# A nanobody against a Nocardiaceae SMP-30/gluconolactonase/LRE family protein

The surface this nanobody covers combines short strands with neighbouring loops, and carries several aspartates, some small nonpolar residues and exposed arginines. It belongs to an SMP-30/gluconolactonase/LRE family protein from Nocardiaceae, possibly a single domain of it.

Target sequence: MVPRSEGLTLSADGRAVYTDDLFTGQIIRVPLDSPDQWTVVATLPGALPGPDDLTASQDGALYVAAHLEGAVYRVDPDTGAACAIATGLSGGWTGPSSVRIGPHGEGWALYATAFDGTLRRQIPPARVDLAPARGH

Starting nanobody: EVKLVESGGGLVQPGGSLRLSCAASGSIFSLFYMGWYRQTPGKQRDLVADISRRGRPNYGDSVKGRFTISRDNTKNTVYLQMNSLKPEDTAVYYCYGQTFDGKEYWGQGTQVTVSS

Co-folded model of the target and the binder:
Amino acid sequence: MVPRSEGLTLSADGRAVYTDDLFTGQIIRVPLDSPDQWTVVATLPGALPGPDDLTASQDGALYVAAHLEGAVYRVDPDTGAACAIATGLSGGWTGPSSVRIGPHGEGWALYATAFDGTLRRQIPPARVDLAPARGH
Amino acid sequence: EVKLVESGGGLVQPGGSLRLSCAASGSIFSLFYMGWYRQTPGKQRDLVADISRRGRPNYGDSVKGRFTISRDNTKNTVYLQMNSLKPEDTAVYYCYGQTFDGKEYWGQGTQVTVSS
Repeated sequence: MVPRSEGLTLSADGRAVYTDDLFTGQIIRVPLDSPDQWTVVATLPGALPGPDDLTASQDGALYVAAHLEGAVYRVDPDTGAACAIATGLSGGWTGPSSVRIGPHGEGWALYATAFDGTLRRQIPPARVDLAPARGH
Repeated sequence: EVKLVESGGGLVQPGGSLRLSCAASGSIFSLFYMGWYRQTPGKQRDLVADISRRGRPNYGDSVKGRFTISRDNTKNTVYLQMNSLKPEDTAVYYCYGQTFDGKEYWGQGTQVTVSS
């Protein structure tokens, strides 16, 4: 059975989709050729991260809006490592609900939006390749 | 702890080719990015190329189309094929690795000299 998702993105190689579970904090990989063989690839830390939207970069990393926590996570689906790369994005009832990779100069940046209409831009640290995965 | 060891540097004529290798002392699976930087005396290290664990390459502007990076996770090795070498490619080339959370590892460097 495929888990219920709050967000969806295609993997960088196009062979799977990633989704998440708001209540468990799990990040889930669903192979397109065998969807019944889904796996949990990471669980976001903390008591209630509440993952919503997510997107993938070409280097294989995932970027997850942790709506309930008010953070954006960078996730390595190969090892399950998850790091908050932006925090403090909630002002009470709002946190990031959407995350996208978009143009910035001659490169890319991460854009996160919240229900209160705020937009945040994160320029990647040196040596992070933020080029978007296919299906953008 | 990961140790990175470069090989394959040397002297080559302009227009020539070299292949650099970088071997890790353990599994390179923990290194999300691997690649190469180069440095001339008195200057900062410049990105030449890097490659993600899943094989996504990224190149510095001055080497695009001439250099090719590749990564073999089963052999714990990253390679840099350098073609159409120019005198301005002369530098010490350092192997580089970065974990997903940003910890960096550097090799000791190998000299590449492009000269007639």

All structures and binding effects here come from computation, and none from experiment. Numbering runs sequentially along each chain rather than following an antibody scheme. Changed positions are always the binder's, and their contact partners are the target's. Each mutant is built from and compared with the parent, the best design so far.

## Y96V + F100D

With Y96V + F100D, predicted binding deteriorates sharply. In the parent's CDR3, Tyr96 hydrogen-bonds to and rests against target Arg127, while Phe100 covers Ala61, Arg74, Val75 and Asp76. The mutant cannot be placed reliably, but losing both rings and putting a carboxylate near Asp76 are plausible costs.

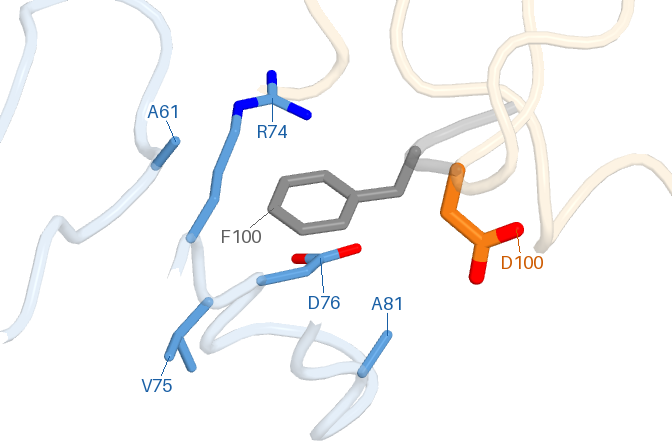
F100D laid onto the parent's pose near target Ala61, Arg74 and Asp76, with the old side chain gray, the new orange and target residues blue. Only one of the repeated predictions is pictured each time, with dashes for its possible hydrogen bonds; some don't hold up in repeat predictions, and the text doesn't count them.

## F29S + R53G

The call for F29S + R53G is that computed binding is down. Phe29 in CDR1 lies against target Asp78 and Thr79, and Arg53 in CDR2 forms salt bridges with Asp76 and Asp78. The new pose is uncertain, though glycine cannot replace that charge pairing.

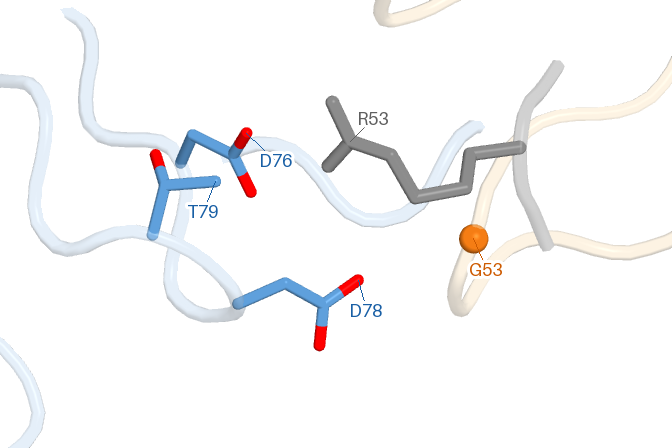
R53G beside target Asp76, Asp78 and Thr79.

## F32Q + R54Y

F32Q + R54Y brings a steep predicted decline. Phe32 in CDR1 spans target Asp59, Gly60, Ala61 and Asp76, while Arg54 in CDR2 pairs with Asp13 and Asp78. No dependable pose emerges, and the lost flat ring or the lost positive charge could be responsible.

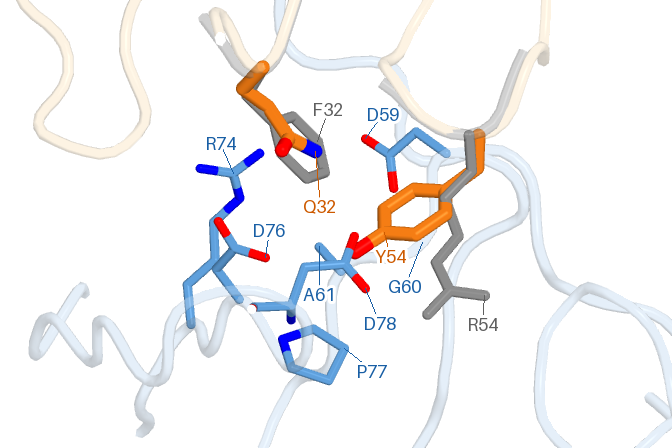
R54Y + F32Q laid onto the parent's pose near target Asp59, Asp76 and Asp78.

## F32I + Y33R

My read on F32I + Y33R is a large loss in predicted affinity. Tyr33 in CDR1 hydrogen-bonds to target Asp59 and the Asp129 backbone, and also touches Arg127 and Val128. The mutant's placement is unresolved, which suggests that hydrophobicity at 32 and a charge at 33 do not together replace two aromatic rings.

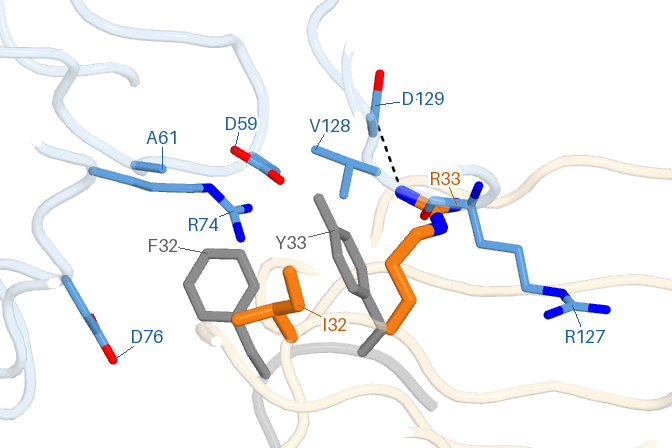
Y33R + F32I near target Asp59, Asp76, Arg127 and Asp129.

## R53Y + D101M

With R53Y + D101M, the modelled association seems much weaker, and no trustworthy pose is found. Asp101 in CDR3 has no lasting target contact, so suspicion falls on position 53, where neutral tyrosine cannot form salt bridges with Asp76 and Asp78.

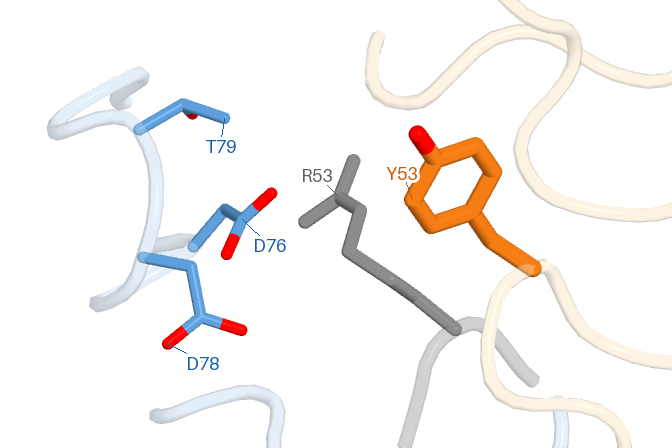
R53Y beside target Asp76, Asp78 and Thr79.

## F29G + D101I

For F29G + D101I, predicted binding is down. Glycine removes the ring that lies on target Asp78 and Thr79, and isoleucine replaces an aspartate with no regular partner. With the mutant's pose in doubt, the contacts cannot say which matters.

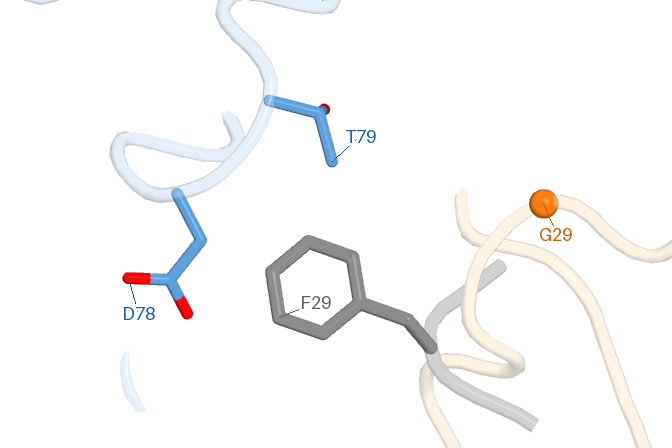
F29G laid onto the parent's pose near target Asp78 and Thr79.

## Y33D + F100W

Y33D + F100W causes a large computed decline, leaving no convincing pose. Aspartate at 33 would face target Asp59 and Asp129, probably trading hydrogen bonds for repulsion. Tryptophan may also fit poorly where Phe100 lies across Arg74 and Val75.

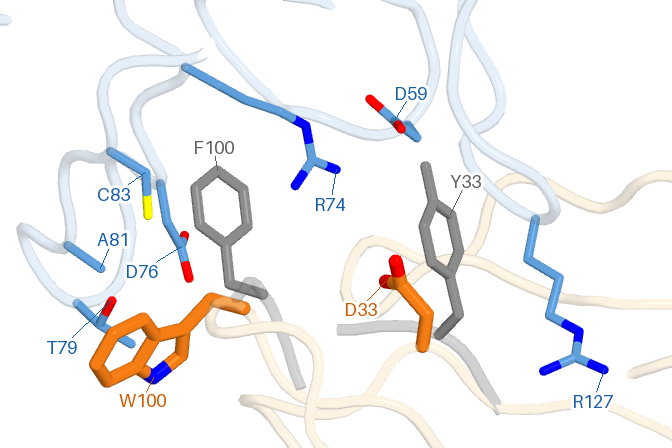
Y33D + F100W laid onto the parent's pose near target Asp59, Arg74 and Asp76.

## R53Y + R54W

R53Y + R54W probably loses a great deal of affinity, by prediction. The two arginines engage target Asp13, Asp76 and Asp78, and aromatic rings offer those acids no countercharge. That is a likely cause, though the mutant's geometry is uncertain.

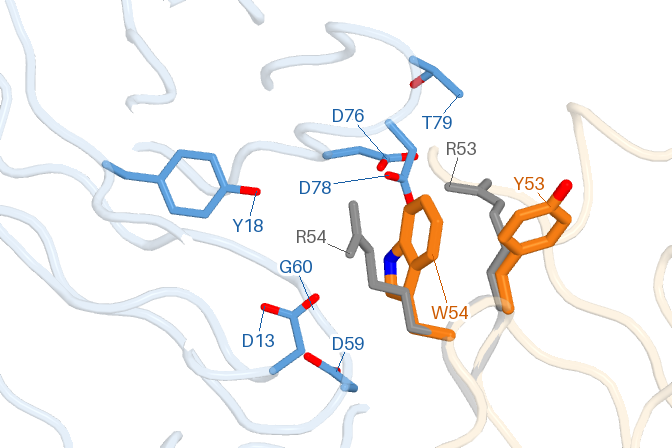
R54W + R53Y laid onto the parent's pose near target Asp13, Asp76 and Asp78.

## S52P + N58R

With S52P + N58R, predicted binding improves. In CDR2, Pro52 stays against target Asp59 but gives up serine's hydrogen bond to its backbone. Asn58 only grazes Asp129, whereas the longer Arg58 rests on it and hydrogen-bonds to the Arg127 backbone.

Elsewhere, binder Gln98 gains a hydrogen bond to the Ala126 backbone, binder Arg56 makes a backbone bond with target Gln58, and some packing by binder Phe29, Phe32 and Arg56 is lost. A firmer hold on the target's Ala126–Asp129 loop may explain the gain. Both changes carry forward.

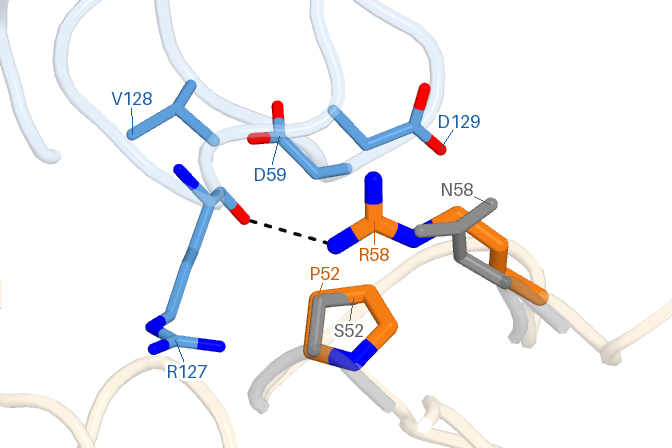
N58R + S52P beside target Asp59, Arg127, Val128 and Asp129.

## F32M + Y33D + F100W + D101S

The call for F32M + Y33D + F100W + D101S is that modelled binding is down. The binder adopts a different pose, in which Met32 and Asp33 have no stable partners. Trp100 leaves the Arg74 strand for target Tyr18, Arg29, Thr39, Val41 and Pro77, and Ser101 hydrogen-bonds to Asp78. These contacts apparently fail to repay the lost CDR1 grip around Asp59.

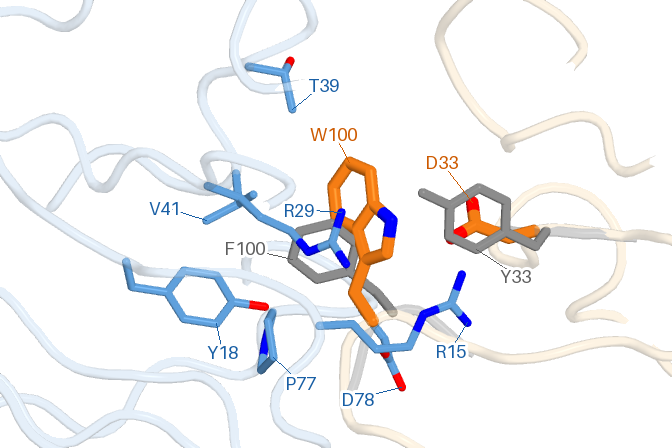
F100W + Y33D, with the old binder laid onto the new pose, near target Tyr18, Arg29, Pro77 and Asp78.

## R56D + R58P

R56D + R58P produces a severe predicted decline, without a reliable pose. Binder Arg56 lies along target Gln58, and Arg58 reaches Arg127 and Asp129. Aspartate adds negative charge near an acidic surface, while proline lacks arginine's reach and may distort the backbone.

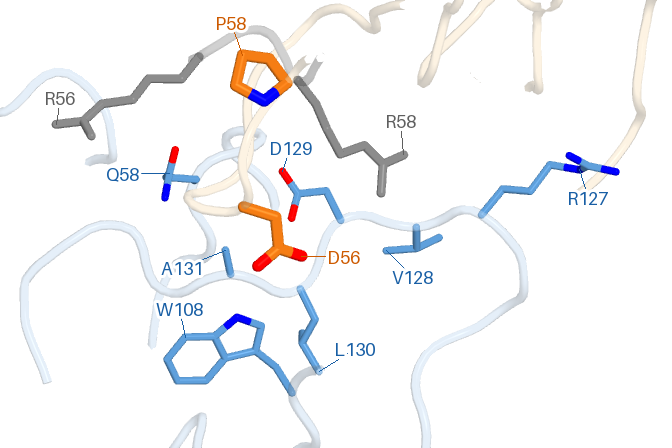
R56D + R58P laid onto the parent's pose near target Gln58, Arg127 and Asp129.

## Y96W + G102I

My read on Y96W + G102I is a gain in predicted affinity. Trp96 rests on target Arg127 as tyrosine does, but offers its guanidinium group a broader ring. Ile102 in CDR3 reaches Pro125, where glycine has no lasting contact. Either could outweigh the loss of binder Arg56's backbone bond with target Gln58. Both changes enter the parent.

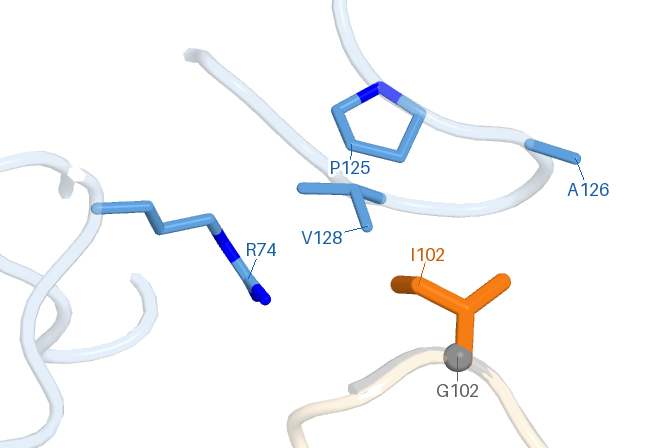
G102I beside target Arg74, Pro125, Ala126 and Val128.

## F32S + P52L + R54N + I102N

With F32S + P52L + R54N + I102N, computed binding deteriorates badly, and the pose is undetermined. The changes remove Phe32's ring from target Asp59, Ala61 and Asp76, and Arg54's charge from Asp78. They also put more bulk against Asp59 and a polar group against Pro125, so several costs may add up.

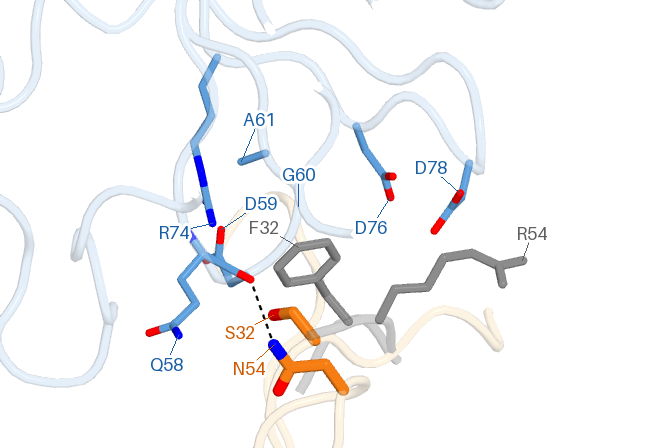
R54N + F32S near target Asp59, Ala61, Asp76 and Asp78.

## P52R + R53F + R58I + F100Y

For P52R + R53F + R58I + F100Y, predicted binding is far down, with no credible placement. Arg52 could complement target Asp59, but Phe53 cannot pair with Asp76 and Asp78, nor can isoleucine's side chain hydrogen-bond to Arg127. The effect of the added hydroxyl at 100 cannot be separated from these.

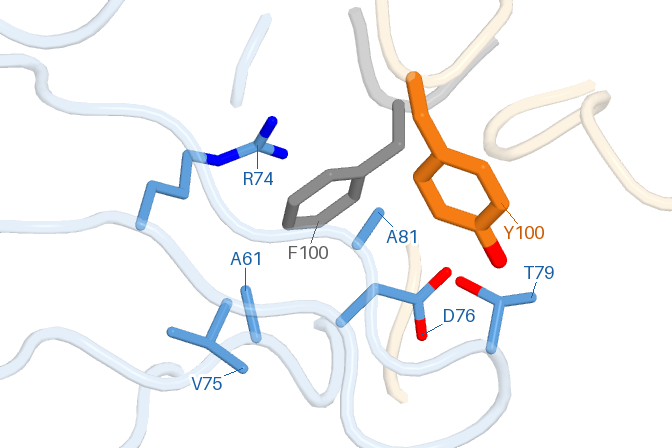
F100Y laid onto the parent's pose near target Ala61, Arg74, Val75 and Asp76.

## F32N + P52T + R58H + W96Y

F32N + P52T + R58H + W96Y leads to a large modelled decline and an uncertain pose. Positions 32 and 52 both meet target Asp59, while 58 and 96 meet Arg127. Tyrosine serves at 96 in earlier parents, so the lost Phe32 ring and the shorter side chain at 58 are likelier suspects.

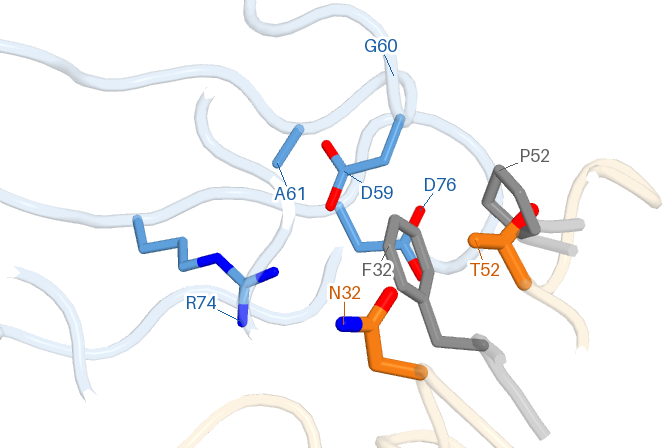
F32N + P52T near target Asp59, Gly60, Ala61 and Asp76.

## P52R + R54W + R56I + E104D

I read P52R + R54W + R56I + E104D as a major loss in predicted affinity. Arg52 hydrogen-bonds to the backbone of target Gln58 and Asp59, and Asp104 in CDR3 keeps glutamate's salt bridge with Arg127. However, Trp54 touches Asp78 without a salt bridge, Ile56 loses target Gln58, and framework Tyr37 loses its hydrogen bond to Arg127. These losses may dominate, even though binder Arg58 gains a salt bridge with Asp129.

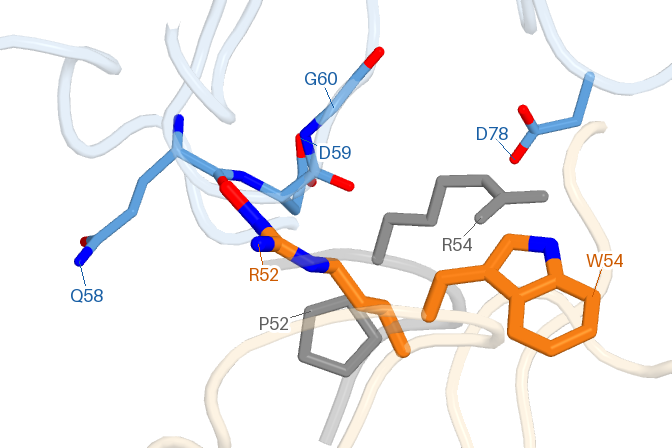
P52R + R54W beside target Gln58, Asp59, Gly60 and Asp78.

## I28T + F29G + R56W + D101N

With I28T + F29G + R56W + D101N, the predicted association improves. Positions 28, 29 and 101 have no persistent contacts before or after, as Phe29 has already left the interface in this parent. Trp56 keeps arginine's contact with target Gln58, restores the backbone bond there, spreads onto Ala12 and His136, and hydrogen-bonds to the Ala12 backbone.

That wider footprint is the likeliest source of the gain, although it is not tested alone. Small losses at binder Phe32, Tyr37 and Arg53 accompany it. All four changes are kept.

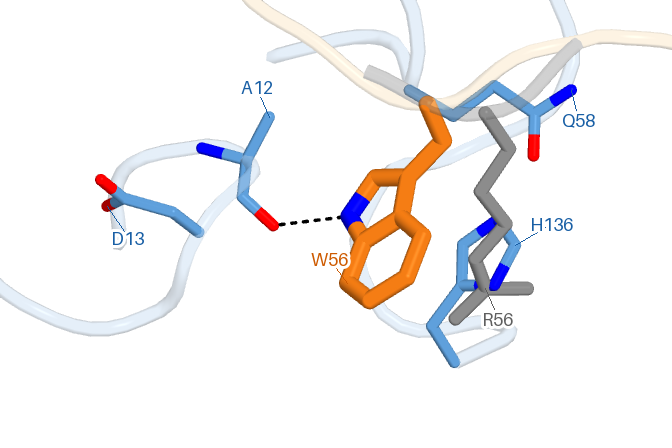
R56W beside target Ala12, Asp13, Gln58 and His136.

## The final design

The best design overall carries I28T + F29G + S52P + R56W + N58R + Y96W + D101N + G102I. It is predicted to bind far better than the starting nanobody, with a confidently modelled interface.

Final sequence: EVKLVESGGGLVQPGGSLRLSCAASGSTGSLFYMGWYRQTPGKQRDLVADIPRRGWPRYGDSVKGRFTISRDNTKNTVYLQMNSLKPEDTAVYYCWGQTFNIKEYWGQGTQVTVSS

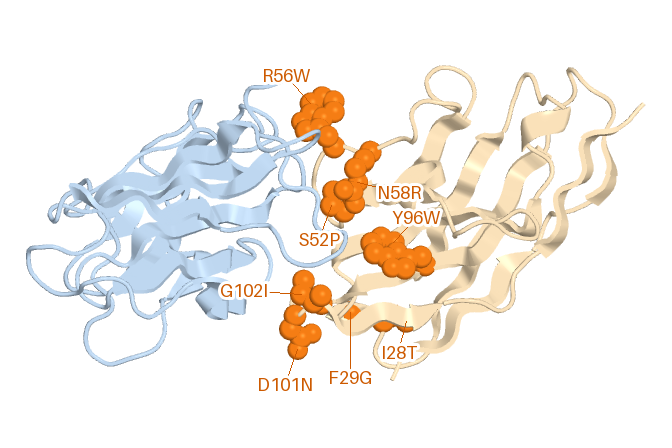
The final complex, with the target pale blue, the binder pale orange and side chains that differ from the start as orange spheres.

## What this target wants from a binder

Because every mutant combines changes, preferences at single positions are inferences. The predictions favor aromatic rings at the centre: binder Phe32 and Tyr33 around target Asp59, and Phe100 on the strand from Arg74 to Asp76. They favor positive charge at binder 53 and 54, facing Asp76 and Asp78.

Target Arg127 is best served by a surround of binder Tyr37, Trp96 and Trp106, with Glu104 as countercharge and Arg58 reaching its backbone. Compact Pro52 suits target Asp59. At the rim, the favored designs add nonpolar surface, with Trp56 against target Ala12, Gln58 and His136, and Ile102 against Pro125. Binder positions 28, 29 and 101 make no steady contact in the final design.

The predictions argue against removing the central rings, replacing Arg53 or Arg54 with neutral residues, and putting aspartate at binder 33, 56 or 100, close to the target's own acids.